The target was a polyketide synthase thioesterase domain-containing protein from Kitasatospora.

Target sequence: MRRPSSTGDPMAADPRWLRTFPAVSGQAALQVVCFPPAGGAAGAFATLIDAADPETSVSVAILPGRETRLAEPAATRLDEVADALAARLAAVGIGERSPYVLLGHSLGGLLAHETARRLERVGAPRPLELVTVASPAPDHPGWTRTRRLPPAELMRRLGGIPPELHEVPQLLDHVVRALAADLAMLAGHHCDGAPVPVPLLVLGDPKDPQLPPGALDGWSRFTTAGCEFERVEGGHFPLGAEELCRRLLFRWRSSAAVHR

Starting nanobody, numbered sequentially along its chain: QWQLVESGGGLVQAGGSLRLSCTASGFGGNPLFEGWYRQTAGNEREWVAWIMSPPGEVYADSVKGRFTISRDNAKNTVYLQMNSLKPEDTAVYYCAAVYVDIITLTIDLYWGQGTPVTVSS

Computed backbone of the complex, before any changes:
């Protein structure tokens, strides 16, 4: 069987949307699908990938303009990215042979939720859990406020730039372009408030300097299957901690065993 | 906690080669870009190379053509391949990473501990 699902959008079937780190045995008891933060790629989940047990596979969403997709223009519409990721996951039969989880960091939390909504609409098996890390709730006003800044305002706001970066030609222009691309992906995105029937685990460090107090609280409105909040350490980057990654993997493997 | 850990420094003859590595640990890291600086005694750190998401290697004039920066995203590791080394390349080499927060529009610059490189004539 060359193509188990050969219908649908050619872009959605494109294998470049996911980079998979397979289980050591070649057969997975659990699949973890990771959604990167702004500007991120597979490296954002390196600690989790390294900690994965032999029966767990990890896939990372690869957005246009990153890693193996460097030659493509960066994505500018979050809805189109979520459509393509959901279509790719459906095309590979996510959840049909083994349980899976969705894990999103920062912007990736919003993307994971939008992907889960699309998977539900097409009747894909539900994930065991949707996990968000350092990610404001989808209706948090911070998502819309920052995306309206023109490039000149972005440059002005970056006036606290470390002096060491001033010596690098074109670095400031690159920083502004990367920010503008990430903010453009949020442009036009409208949170409609629709929940998913998937349990949520919401992770955050109260000391994260990039999250206003209460930024995570609204996640409870975006599920009908329960929402658990957990305080973690690590500031904005708690998935760098090997202990946390092992605990999450154990939790998910335990849940996968019960569901089989 | 995010950490940057350099390795690969040491003593080498002029004309020789070394490869430095910088591995982010403590989190899977998603810096906007990473790079190398170096520092000789009594001087400020000077920029050597940066690697950015595409297309993105930039080099100081003093090392252009001799040094190559690269990244292994799966290992969250940045490399500096240093060829045709000269005594003036003797320094402590520091890995640096830049994170930019799209919500607060802040730039944070993180440093490694440094790895010494000595080039003998």

All structures and binding effects here are model predictions, and experiments might show something different.

Carrying the CDR3 swap I103F, the binder was predicted to bind better than the starting design. Isoleucine had only grazed target W143 and Q210, whereas phenylalanine lay against P136, H140, G142, W143 and P212. A flat aromatic side chain may suit this ring-rich patch. This variant became the best design so far.

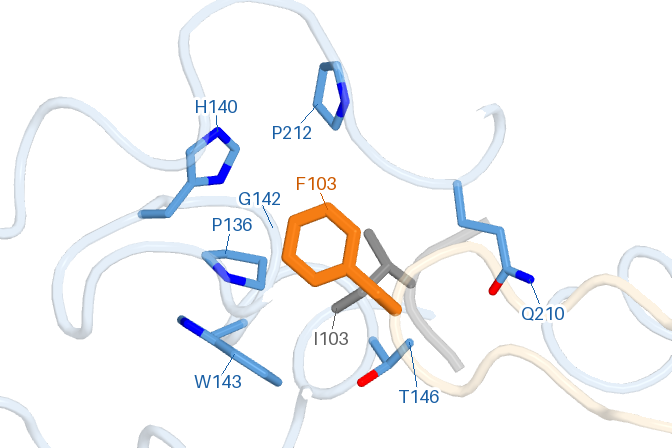
I103F beside target P136, H140, W143 and P212, with the old side chain gray, the new one orange and target residues blue. Only one of the repeated predictions is pictured each time, with dashes for its possible hydrogen bonds; the text follows the consensus of the predictions, so the two can differ.

The prediction for P55S with F103I placed the pair about level with the best design so far. Neither residue at CDR2 position 55 held a steady contact, and the restored isoleucine kept only target W143. Binder I102 regained a contact with target L179, but the contacts did not clearly explain why losing the ring cost so little here. F103 stayed.

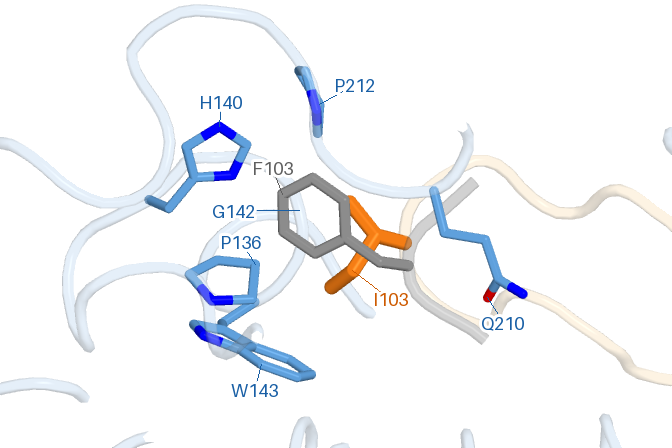
F103I beside target P136, H140, W143 and P212.

According to the model, G28D with Y99I likely had little effect on binding. In CDR1, aspartate replaced glycine's glancing contacts with a hydrogen bond to the target T47 backbone and packing against L239 and G240. In CDR3, isoleucine only brushed target F237, on which tyrosine had rested. A gain and a loss may have cancelled, and neither swap was kept.

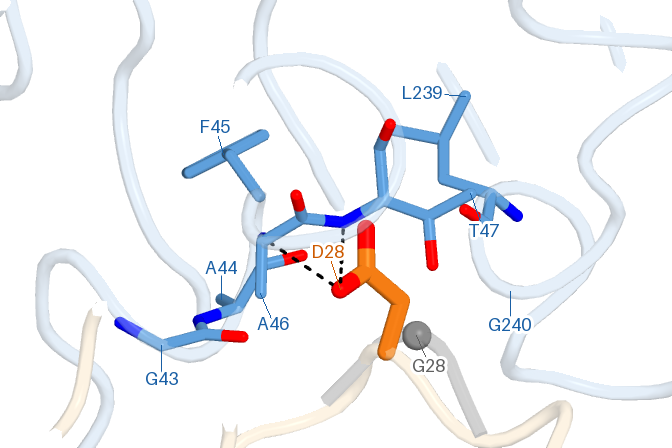
G28D beside target T47, L239 and G240.

V58I, tried alone in CDR2, left predicted binding about where it was. Valine had skimmed target V168 and Q170, and the longer isoleucine settled against both and reached L171. The extra packing brought no evident benefit, so the best design so far stood.

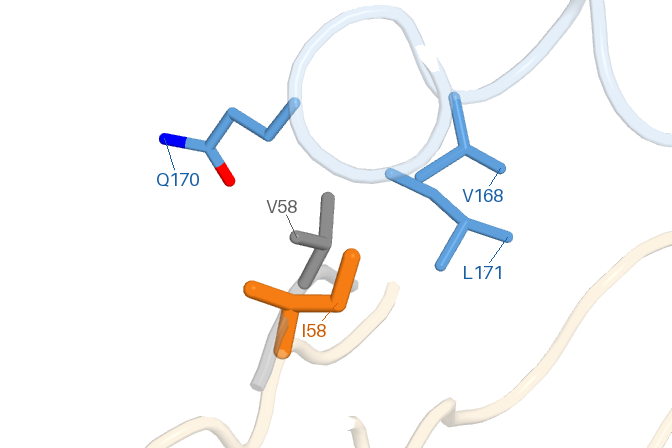
V58I beside target V168, Q170 and L171.

With G26E and P55L, the binder's engagement with the target was expected to be impaired. Binder G26 had lightly touched target G240 and A241, while P55 had no lasting contact. The variant could not be placed reliably on the target, leaving the decline unexplained. Both swaps were dropped.

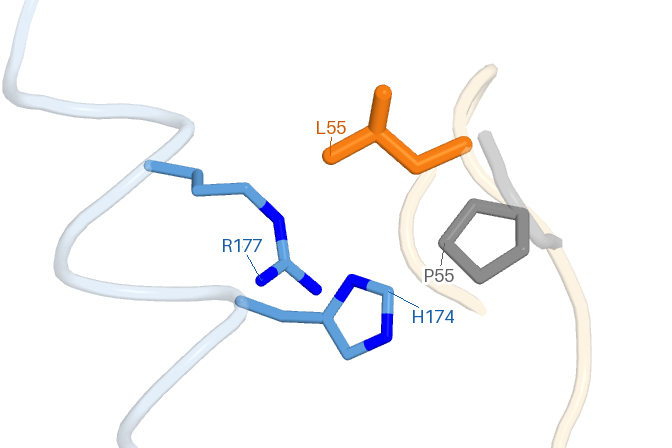
P55L near target H174 and R177, with the variant laid onto the earlier design's pose.

The variant with D101R and F103W was modelled as about as good a binder as the best design so far. Binder position 101 leaned on target Q210 with either charge. Tryptophan kept target P136, G142 and W143 and traded H140 and P212 for L211, suggesting that the patch could accommodate another aromatic side chain. Neither swap was carried forward.

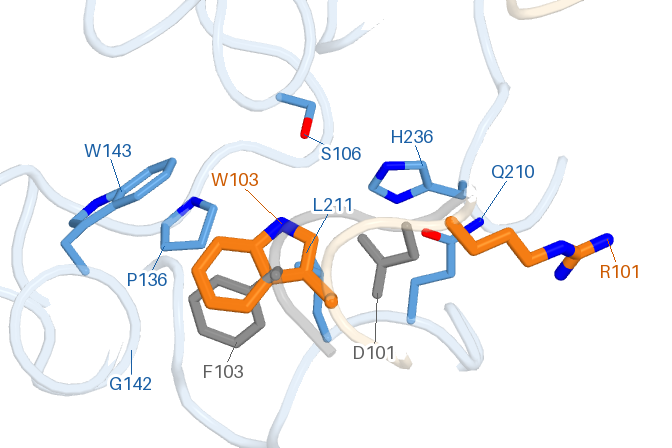
F103W and D101R beside target P136, W143, Q210 and L211.

Carrying F33W, P54A, Y99F and I107L, the binder was essentially unchanged in predicted binding. Tryptophan kept target L171 and V175 but lost H174, and alanine loosened the contact with target L70. Phenylalanine still met target F237, so that contact apparently needed no hydroxyl. At binder position 107, packing moved from target I161 and P162 to L158. These swaps were set aside.

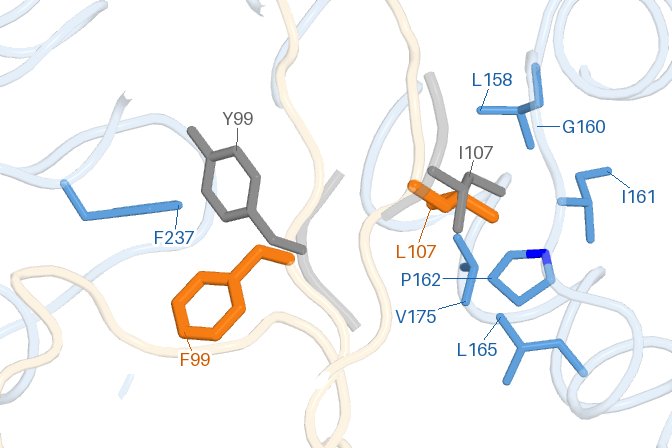
I107L and Y99F beside target L158, I161, P162 and F237.

Modelling N30G, F33G, S53T and V58I together placed the variant above the best design so far. The glycines gave up N30's contact with target G43 and F33's with target L171, H174 and V175. However, binder T53, where serine had made no steady contact, formed a backbone hydrogen bond with target H174, as did binder L32. Binder I58 met target Q170 and L171, and binder V98 switched from target L165 to V175.

Removing the bulky ring may have let neighbouring residues settle against this target helix, though no single swap could be credited, and V58I alone had made little difference. All four were carried forward.

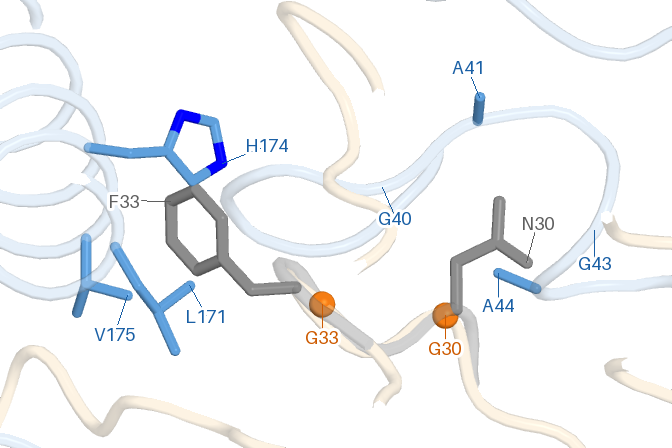
N30G and F33G beside target G43, A44, L171, H174 and V175.

From what the model said, T53R, P55T, V98I and L109Y together likely diminished binding. Arginine kept the backbone bond with target H174 and reached L70, while binder position 55 stayed out of contact. Binder I98 met target L171 instead of V175, and tyrosine added target L165 to P162 and E164. Elsewhere, backbone hydrogen bonds from binder L32 to target H174 and from binder L105 to target G159 disappeared. The larger side chains may have disturbed the fit, and none of the swaps was kept.

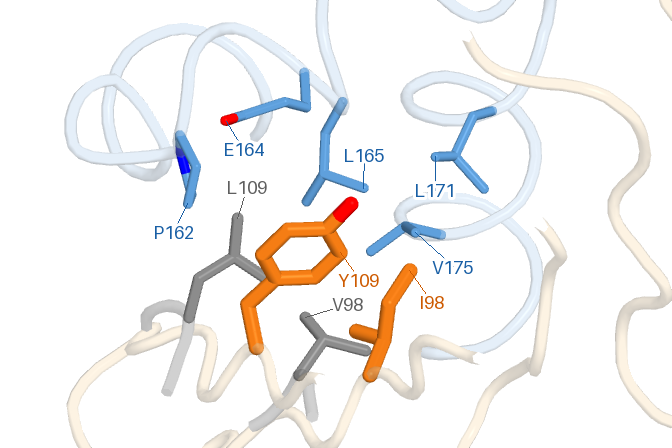
L109Y and V98I beside target P162, E164, L165, L171 and V175.

G28N, P54L, I58T and L105I, taken together, hardly moved predicted binding. Asparagine added hydrogen bonds to the target backbone at A44 and L239. Against that, binder positions 53 and 54 lost their contacts with target H174, and threonine only skimmed target V168 and Q170. Binder position 105 lost its backbone bond with target G159 and merely brushed nearby leucines. Gains and losses seemed to balance, and the best design so far was retained.

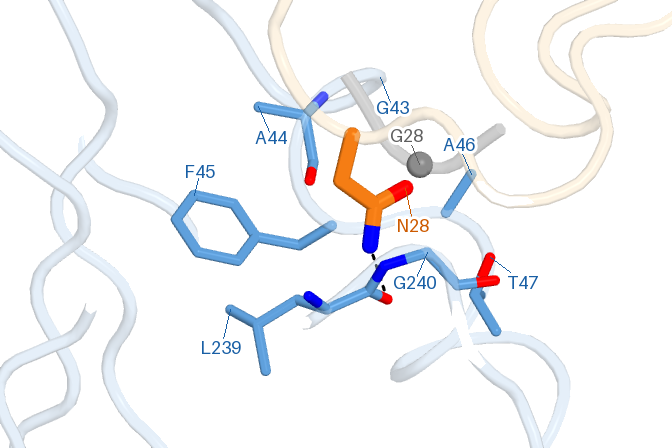
G28N beside target A44, F45 and L239.

Once the binder took on I102V and L105I, its engagement with the target was predicted to be greatly enhanced. Binder I102 had touched target L179 and L186, and the smaller valine kept both while adding A38, D182 and L183. Binder position 105 exchanged its backbone bond with target G159 for packing against L183. These branched side chains probably fitted the largely hydrophobic helix face more snugly, although neither swap was tested alone. Both entered the best design so far.

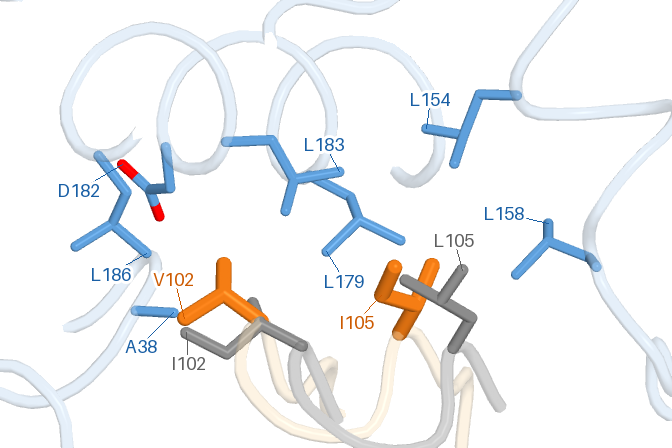
I102V and L105I beside target A38, L179, D182, L183 and L186.

The V102F variant was computed to be a far worse binder than the best design so far. Phenylalanine retained target A38 and L179 but lost D182, L183 and L186, and binder I105 also came away from target L183. The ring was probably too bulky for the space that valine had occupied, and V102 stayed.

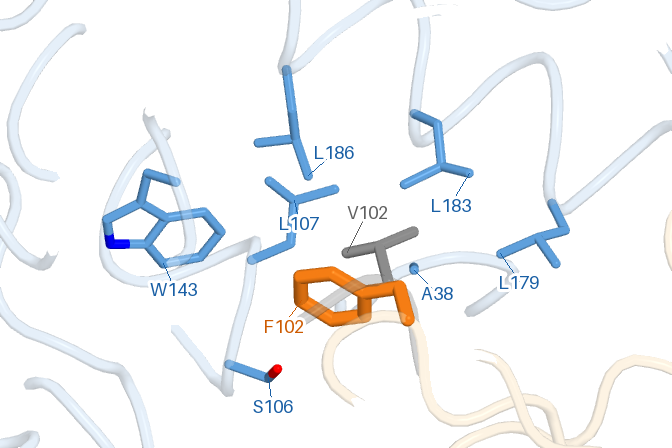
V102F beside target A38, L179, L183 and L186.

Carrying G29F and F103D, the binder was severely impaired in predicted binding. Glycine had grazed target G43 and A44, and its replacement found no stable partner. Aspartate lost all of F103's packing and its backbone hydrogen bond with target R145, and the binder shifted on the target. A short, charged side chain likely suited that patch poorly, though G29F may also have contributed. Both swaps were discarded.

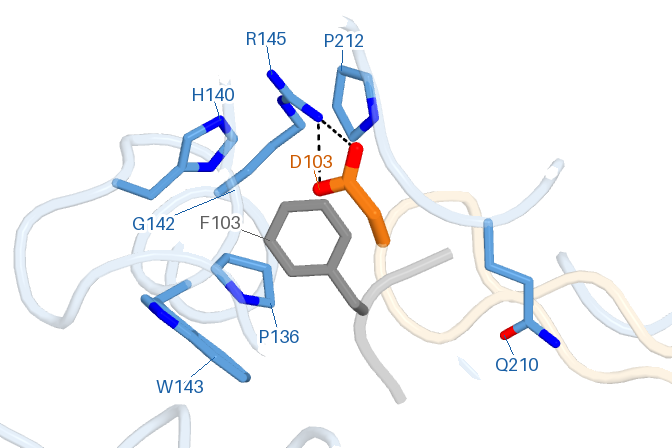
F103D beside target P136, H140, W143, R145 and P212.

The prediction for P54L alone placed it below the best design so far. Proline had rested on target L70, whereas leucine only brushed E67 and L70. Hydrogen bonds from binder T53 to target H174 and from binder D108 to target Q210 were lost, as was binder V102's contact with target L179. Proline's rigidity may have helped position CDR2. The T53 bond had also vanished in the earlier variant containing P54L, where other swaps may have masked the cost. P54 was kept.

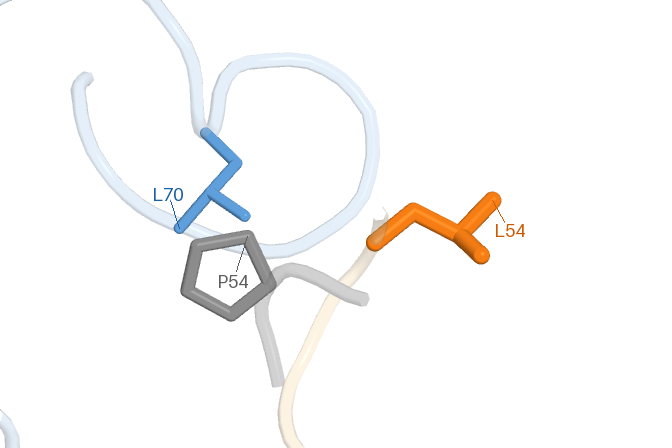
P54L beside target L70, with the old binder laid onto the new pose.

The best design overall carried N30G, F33G, S53T, V58I, I102V, I103F and L105I. It was predicted to bind far better than the start, with a confidently modelled interface.

Final sequence: QWQLVESGGGLVQAGGSLRLSCTASGFGGGPLGEGWYRQTAGNEREWVAWIMTPPGEIYADSVKGRFTISRDNAKNTVYLQMNSLKPEDTAVYYCAAVYVDVFTITIDLYWGQGTPVTVSS

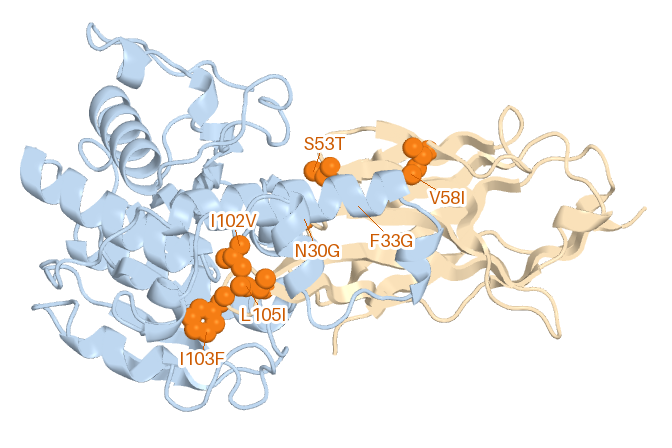
The final complex, with the target pale blue, the binder pale orange and side chains that differ from the start as orange spheres.

For this target, the predictions favored a largely hydrophobic CDR3 with closely matched side-chain sizes. That meant a compact valine at 102, paired with isoleucine at 105, against the target helix around L183, and an aromatic ring at 103 against target P136, W143 and P212, although isoleucine there was tolerated in one variant. Around target H174, they favored backbone hydrogen bonds from binder L32 and T53, which appeared with G30, G33 and I58 in place, along with proline at 54 against target L70. Binder F27, Y99 and Y110 supplied rings against target F237, while framework Y37, W47, W50 and W111 covered target E164, V168 and L171.

The predictions argued against a bulky ring at binder position 102, leucine alone at 54, aspartate at 103 combined with G29F, G26E combined with P55L, and the joint swaps T53R, P55T, V98I and L109Y. Variants that added hydrogen bonds at binder position 28 while giving up contacts elsewhere brought no predicted gain.